The target is a barstar (barnase inhibitor) domain-containing protein from Eikenella, possibly just one domain of it. The site covers neighbouring strands, along with nearby loops and the end of a helix, and the binder is a nanobody.

Target sequence: MSRFIRQTLIRPDTLAISVDLSRIKTPHSLMQRMQEAFELPAYFSGGLDSLNDCMRDLGWLPQREIHIAFCGLADLKQRRPKLFADIADCLELYRNYWHGNPQEHKIVRISIAD

Starting nanobody: DVQLVESGGGLVQPGGSLRLSCAASGFTSSIKFQGWFRQAPGKEREFIGAILVGAGVTFYAVSEKGRFTISRDNSKNTLYLQMNSLRPEDTAVYYCAAISRLRATSSSFAYWGQGTLVTVSS

Backbone model:
């Protein structure tokens, strides 16, 4: 009963996540903001490789449509150019991964804005 | 609190266009997402799309066929829904909704307007 009701009542919902990358001072703060925004799972170790694995998985998020907006990149570039370069490459990899590998049961759209 | 008021609904013929407005008032600086939903008679409320306030990034439900456009005038705290090529199945009460969190689901919007009726009929 409960499982059947959940499947019937839990139509694919849409998740929208805004991640503001402005005012970030350290790689640790960046990782914390990512962890909080996506509710990253226990296998996230706090490092960039682990973040990349999480961002190409998203399996702990039950929604079948996920819209992600990364913003504040102009501020990050000015304040922390090396950190910006690292994360900007990763964000493009995530967008290319999801847009280039459409899945019937999980659609992820990533927008990157200044 | 945030108050939302929709306007612009009415009767329109198939193939026609209609522009809905949603004026926000109150603690509008707290709004992160503002969006449109609709509910046809006997059906569940359906997410249409939303905008990230400030950055202006728009999101549309994957089922959206490109006939609707969401925009916002930030100086007026007013969200718009431009609906084109309207069909009888678009007949519904259209709701404006908002949420003050950076993470939202279509079921987690916290502030709602009273709705505006759109009827598409010959």
């Amino acid at each position: 009963m409960s499982r059947f009701i959940r499947q019937t009542l839990i139509r694919p919902d849409t998740l929208a996540i805004s991640v503001d990358l402005s005012r970030i001072k350290t790689p640790h703060s960046l990782m914390q903001r990512m962890q909080e925004a996506f509710e990253l799972p226990a296998y996230f170790s706090g490092g960039l490789d682990s973040l990349n694995d999480c961002m190409r998985d998203l399996g702990w998020l039950p929604q079948r449509e996920i819209h992600i907006a990364f913003c504040g990149l102009a501020d990050l570039k000015q304040r922390r150019p090396k950190l910006f370069a690292d994360i900007a490459d990763c964000l493009e990899l995530y967008r290319n991964y999801w847009h280039g590998n459409p899945q019937e049961h999980k659609i992820v759209r990533i927008s990157i804005a200044d | 609190d945030v108050q939302l008021v929709e306007s612009g609904g009415g009767l329109v013929q198939p193939g026609g266009s209609l522009r809905l407005s949603c004026a926000a008032s109150g603690f509008t600086s707290s709004i992160k997402f503002q969006g449109w939903f609709r509910q046809a008679p006997g059906k569940e409320r359906e997410f249409i799309g939303a905008i990230l306030v400030g950055a202006g990034v728009t999101f549309y439900a994957v089922s959206e066929k490109g006939r609707f456009t969401i925009s916002r005038d930030n100086s007026k705290n007013t969200l718009y829904l431009q609906m084109n090529s309207l069909r009888p199945e678009d007949t519904a009460v259209y709701y404006c909704a908002a949420i003050s969190r950076l993470r939202a689901t279509s079921s987690s919007f916290a502030y709602w307007g009273q709705g505006t009726l759109v009827t598409v009929s010959s």

All structures and effects on binding here are computed, not measured. Numbering runs sequentially along each chain, without an antibody scheme.

At the start, the nanobody's CDR3 forms backbone hydrogen bonds with target Thr14, Ala16 and Ser18. CDR1 and CDR2 rest against the strands, helped by framework residues. Each candidate is built on the best design so far and compared with it, and every substitution is in the binder.

## Candidate 1: Thr105Gln

Thr105 in CDR3 rests against target Leu15. Put simply, Thr105Gln is predicted to make this binder stick much less tightly. No reliable pose emerges, so a poor fit for the longer glutamine is only a guess. The starting design stays.

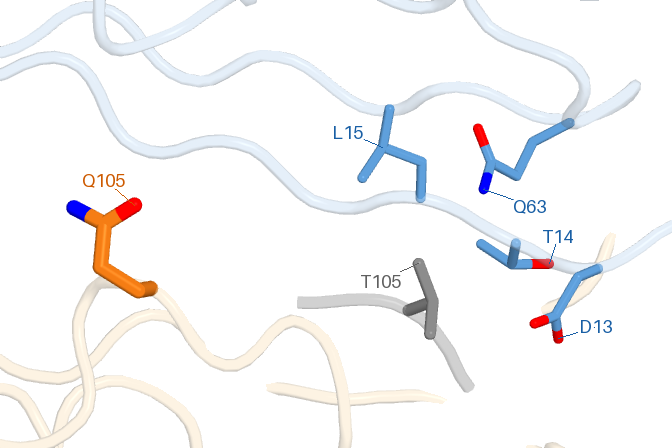
Thr105Gln overlaid on the earlier pose, with the old side chain gray, the new one orange, and target Asp13, Thr14, Leu15 and Gln63 blue. Here and below, any dashes link polar atoms that lie close in one sampled model; the description keeps to bonds found in a majority of the models.

## Candidate 2: Thr105Leu and Ser107His

Both positions are in CDR3, where Thr105 meets target Leu15 and Ser107 grazes target Asp13. Binding-wise, the variant is predicted to be severely impaired, and it is dropped. Its placement is uncertain. Either larger side chain could crowd the loop, but their effects cannot be separated.

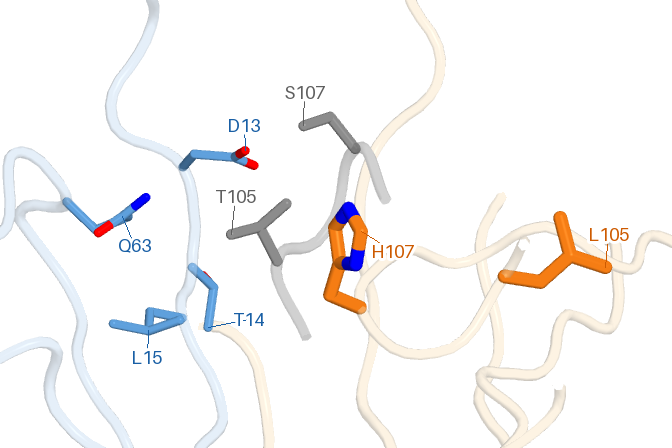
Thr105Leu and Ser107His on the earlier pose, with target Asp13, Thr14, Leu15 and Gln63.

## Candidate 3: Leu52Tyr and Ser106Thr

Leu52 in CDR2 lies against target Ser18. Ser106 in CDR3 hydrogen-bonds to target Asp13 and pairs backbones with target Thr14. With both substitutions in place, the binder is expected to bind more loosely, so neither is kept. There is no dependable structure to show whether the added ring or the added methyl is responsible.

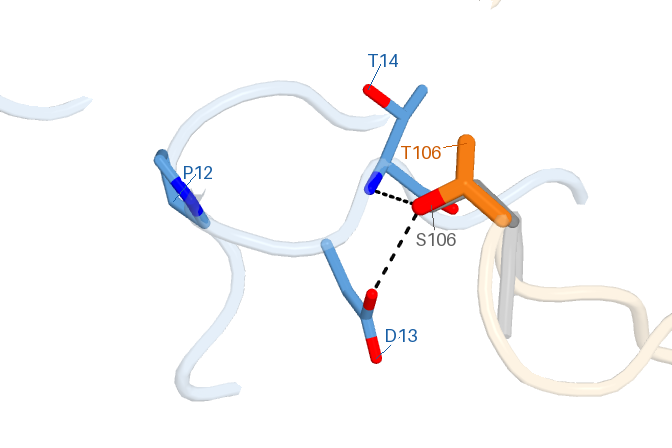
Ser106Thr with target Pro12, Asp13 and Thr14.

## Candidate 4: Leu52His and Ser106Asn

A polar ring replaces the leucine beside target Ser18, and an amide replaces the hydroxyl near target Asp13. The computed result is far weaker binding, with no trustworthy pose. Burying histidine or disturbing the serine's hydrogen bonds could each be costly. Both are discarded.

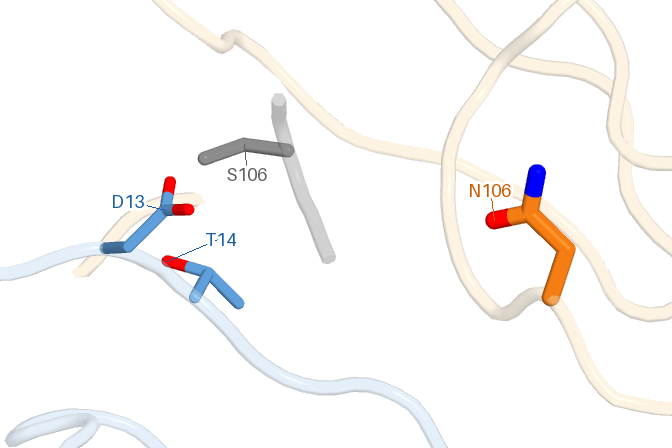
Ser106Asn on the earlier pose, with target Asp13 and Thr14.

## Candidate 5: Phe59Ile

Phe59 in CDR2 packs against target His67 and Ala69. In short, Phe59Ile gives a much looser predicted grip, so phenylalanine stays. The new contacts are uncertain, but hydrophobicity alone seems insufficient: a branched chain probably cannot replace a flat ring against the target's histidine.

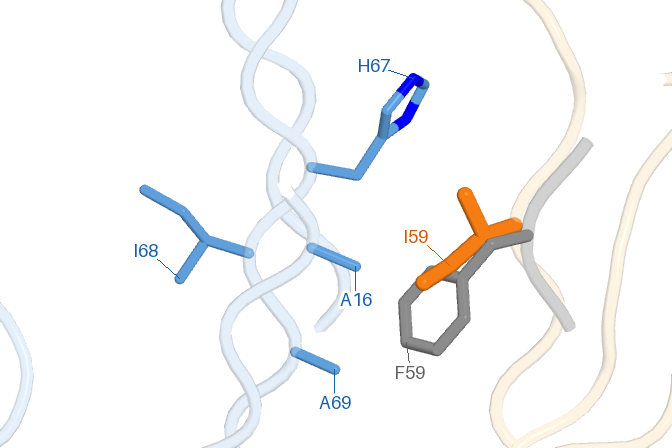
Phe59Ile with target Ala16, His67, Ile68 and Ala69.

## Candidate 6: Thr105Ser

This substitution keeps the hydroxyl but removes a methyl from the residue touching target Leu15. Predicted binding is impaired, and threonine is retained. The variant cannot be placed reliably. Since both smaller and longer replacements lose ground, threonine's compact, branched shape may be what suits this spot.

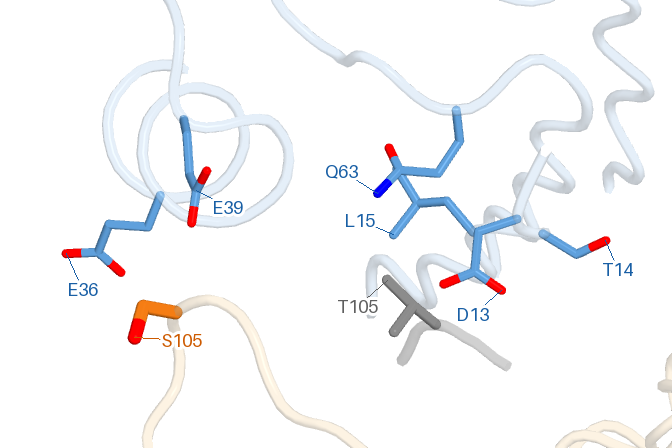
Thr105Ser on the earlier pose, with target Asp13, Thr14, Leu15, Glu36, Glu39 and Gln63.

## Candidate 7: Phe33Trp and Ser106Asn

Phe33 in CDR1 covers target Ala16 and Ser18, while Ser106 bonds to target Asp13 and Thr14. Once both are replaced, the modelled binder holds far more loosely and has no convincing pose. The pair is rejected. Ser106Asn also appears in candidate 4, which makes it a suspect, though tryptophan's bulk could contribute.

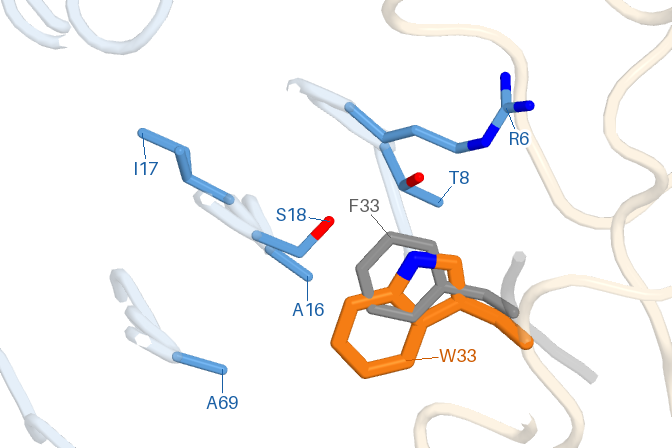
Phe33Trp with target Arg6, Thr8, Ala16, Ile17, Ser18 and Ala69.

## Candidate 8: Ala55Gly and Ser107Asn

Ala55 in CDR2 only brushes target Cys71, as Ser107 does target Asp13. The computation gives much weaker binding, and neither substitution goes forward. Such light contacts do not explain the loss, and the new pose is unresolved. Glycine might loosen CDR2, or asparagine might disturb CDR3.

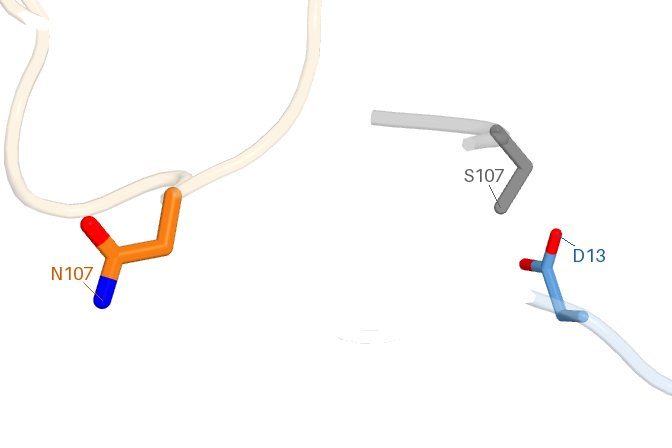
Ser107Asn on the earlier pose, with target Asp13.

## Candidate 9: Ala104Thr

Ala104 in CDR3 shares a backbone hydrogen bond with target Ala16. Simply put, Ala104Thr is expected to make the binder stick far less tightly, so alanine remains. No clear binding mode appears. Backbone pairing brings the chains close, plausibly leaving little room for a branched side chain.

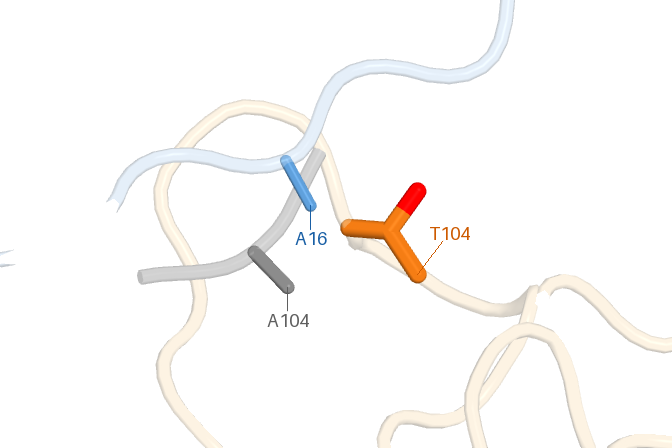
Ala104Thr on the earlier pose, with target Ala16.

## Candidate 10: Ser107Ala

Here the serine that lightly touches target Asp13 loses its hydroxyl. In terms of predicted binding, the variant is worse, and it is set aside. Although its pose is uncertain, this lone substitution suggests that the hydroxyl matters, perhaps by engaging the aspartate or steadying the loop.

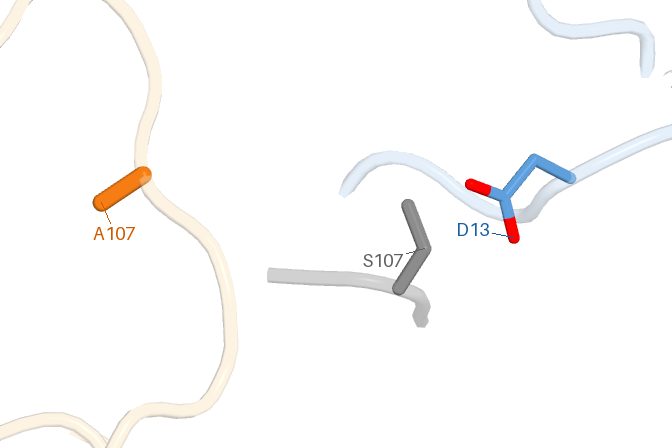
Ser107Ala on the earlier pose, with target Asp13.

## Candidate 11: Ser106Arg

A long, positive side chain replaces the serine bonded to target Asp13 and Thr14. With Ser106Arg in place, the binder is predicted to bind more loosely, and serine stays. No firm contacts can be assigned. A positive charge near aspartate looks attractive, but short-range hydrogen-bond geometry probably counts for more here.

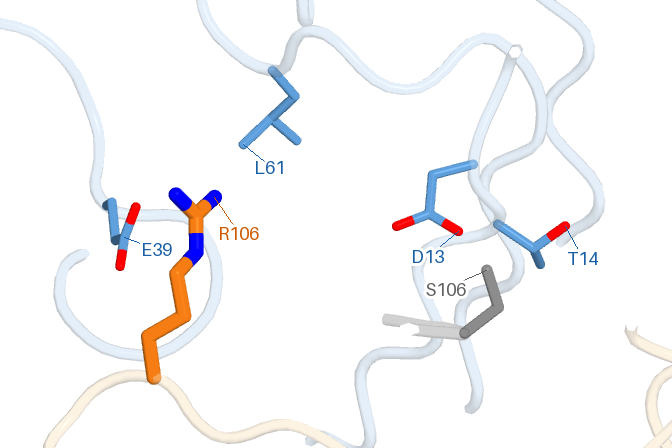
Ser106Arg on the earlier pose, with target Asp13, Thr14, Glu39 and Leu61.

## Candidate 12: Gln34Met and Leu52Phe

Gln34 in CDR1 has no consistent target contact, and Leu52 leans on target Ser18. Computed for this pair: much tighter binding. It becomes the best design so far.

Phe52 spans the neighbouring strands, touching target Ala16, Ile17, Ser18, His67, Ile68 and Ala69. Binder Val57 moves from target Ala69 to Ser111, and binder Phe59 also leaves Ala69. The broad, nonpolar ring plausibly fills this surface better than leucine. Met34 still makes no steady contact but could help within the nanobody, so the credit belongs to the pair.

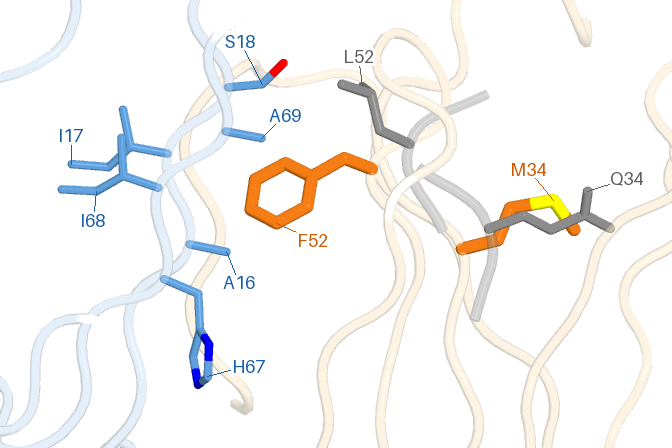
Leu52Phe and Gln34Met with target Ala16, Ile17, Ser18, His67, Ile68 and Ala69.

## Candidate 13: Arg103Leu

Arg103 in CDR3 now packs against target Ile17 and Glu39, forms a salt bridge with that glutamate, and hydrogen-bonds to the backbone of target Ala37. Put plainly, Arg103Leu greatly weakens the predicted hold, and it is dropped. The binder takes a different pose, with Leu103 just grazing target Gln7. Leucine offers neither charge nor side-chain hydrogen bonds, so an anchor is probably lost.

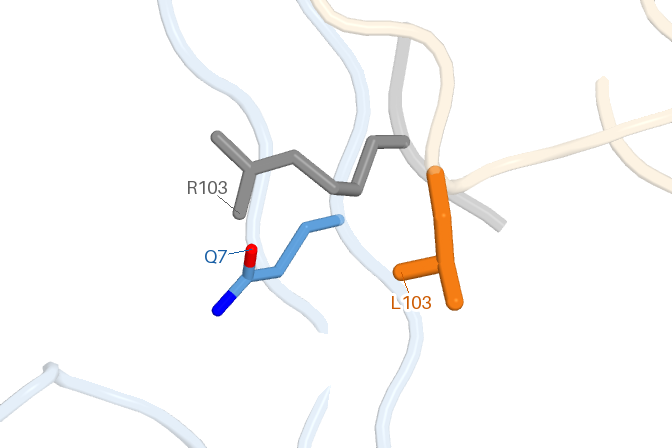
Arg103Leu with target Gln7, the old binder overlaid on the new pose.

## Candidate 14: Leu102Asn

Leu102 in CDR3 pairs its backbone with that of target Ser18. Binding-wise, the Leu102Asn variant is predicted to be improved, and it becomes the best design so far. Asn102 keeps the hydrogen bond and also packs against Ser18, while binder Arg103 regains contact with target Leu15. A polar amide may suit the target's serine better and let the loop settle.

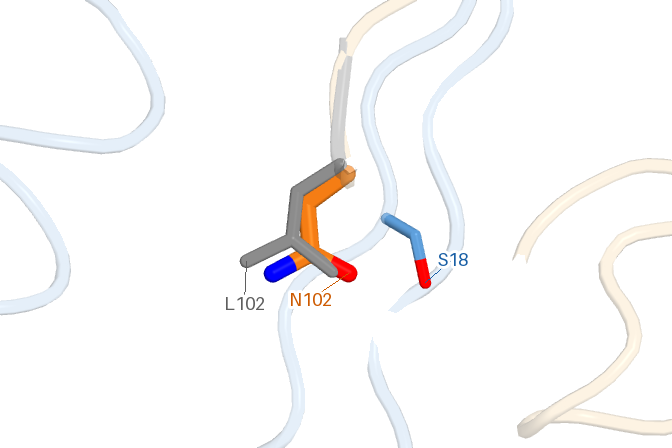
Leu102Asn with target Ser18.

## Candidate 15: Phe52Met and Thr105Tyr

Phe52 bridges the target strands, while Thr105 now only skims target Asp13, Thr14, Leu15 and Gln63. After both substitutions, the binder is expected to bind far more loosely, so neither is kept. The pose is unreliable. Losing the flat ring and crowding CDR3 with tyrosine are both plausible causes.

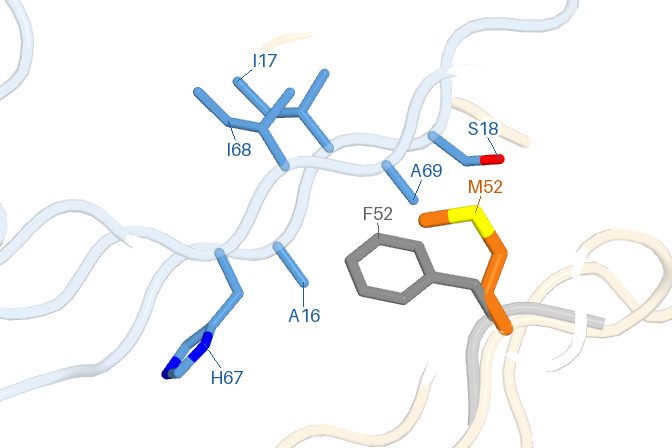
Phe52Met on the earlier pose, with target Ala16, Ile17, Ser18, His67, Ile68 and Ala69.

## Candidate 16: Phe59Trp

Phe59 now sits against target Ala16 and His67. Computed binding for Phe59Trp is essentially unaltered, and phenylalanine stays. Trp59 keeps the same partners, suggesting that another large aromatic can do the job. Binder Thr105 gains packing with target Leu15, while framework Val62 loses its contacts with target Glu65 and Ile107, and these changes may cancel.

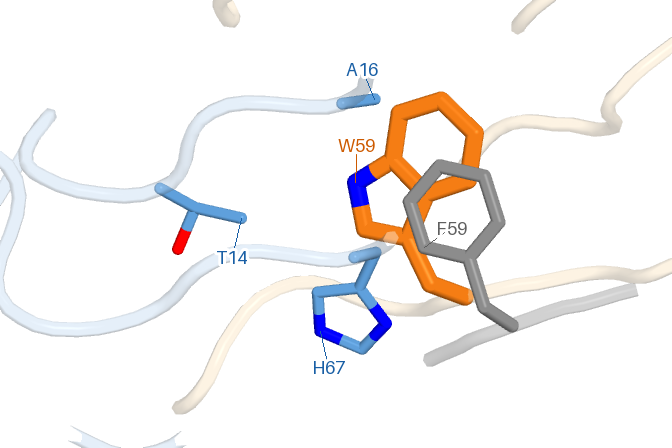
Phe59Trp with target Thr14, Ala16 and His67.

## Candidate 17: Phe59His

The ring against target Ala16 and His67 becomes smaller and more polar. In short, Phe59His is predicted to make the binder stick much less tightly, and it is rejected.

The pose shifts, with His59 touching target Thr8, Ile10 and His67 and hydrogen-bonding to the last. Binder Thr58 gains hydrogen bonds to target Arg6 and Thr8, but Phe52 loses target Ile17 and Ile68, and Val57 loses target Ser111. The new polar contacts apparently cannot repay the lost packing.

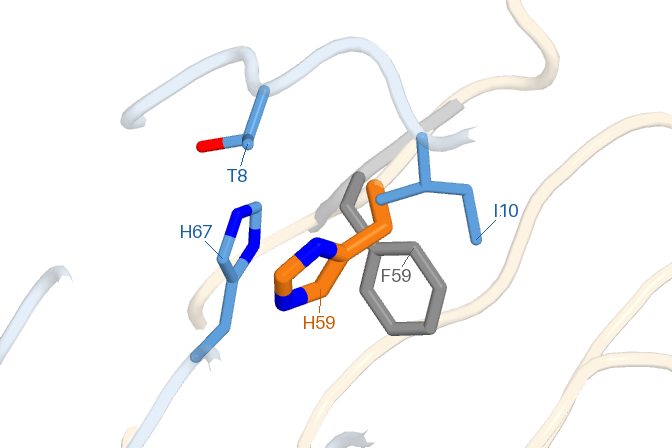
Phe59His with target Thr8, Ile10 and His67, the old binder overlaid on the new pose.

## Candidate 18: Phe33Met and Ser106Tyr

Phe33 covers target Ala16, Ile17 and Ser18, and Ser106 bonds to target Asp13 and Thr14. Modelled binding is severely impaired, so the pair is discarded.

In a shifted pose, Met33 meets target Thr8, while Tyr106 touches target Gln7 and Leu15 and hydrogen-bonds to Glu39. Binder Phe52 loses target His67 and Ile68. Either substitution could be pulling the interface out of alignment.

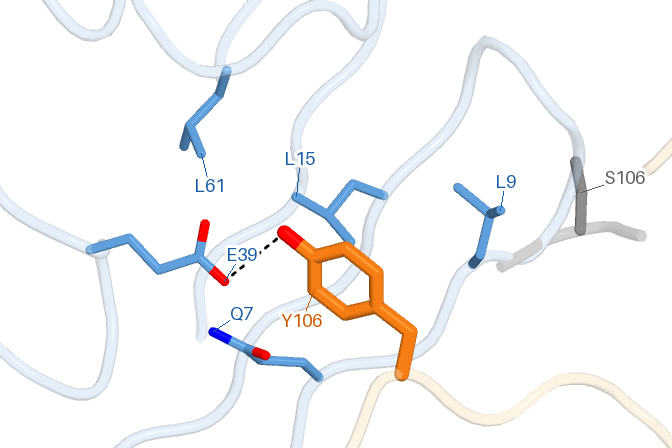
Ser106Tyr with target Gln7, Leu9, Leu15, Glu39 and Leu61, the old binder overlaid on the new pose.

## What the predictions favor

The best design overall is candidate 14, carrying Gln34Met, Leu52Phe and Leu102Asn. Its interface is modelled with confidence, and its predicted binding is far better than the start's.

Final sequence: DVQLVESGGGLVQPGGSLRLSCAASGFTSSIKFMGWFRQAPGKEREFIGAIFVGAGVTFYAVSEKGRFTISRDNSKNTLYLQMNSLRPEDTAVYYCAAISRNRATSSSFAYWGQGTLVTVSS

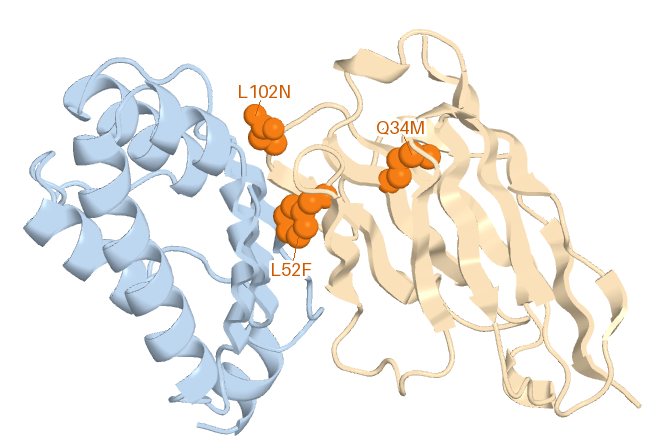
The final complex, with the target pale blue, the binder pale orange and side chains that differ from the start as orange spheres.

Over the target's strands, the predictions favor broad, nonpolar rings: binder Phe33, Phe52 (tested together with Met34), and phenylalanine or tryptophan at 59. The evidence at 33 and 52 comes only from paired substitutions. Binder Val57 and Val62 add flanking contacts.

In CDR3, they favor preserving the backbone pairing of binder positions 102, 104 and 106 with target Ser18, Ala16 and Thr14. That means asparagine over leucine at 102, a small alanine at 104 and a compact threonine at 105. Binder Arg103 supplies the charge for target Glu39, and the small, polar Ser106 and Ser107 both hydrogen-bond to target Asp13 in the final model.

The predictions argue against adding bulk at binder positions 104 to 107, trimming Thr105 or Ser107, replacing Arg103 with a nonpolar residue, or putting isoleucine or histidine at 59. They also disfavor new hydrogen bonds that come at the cost of aromatic packing across the strands.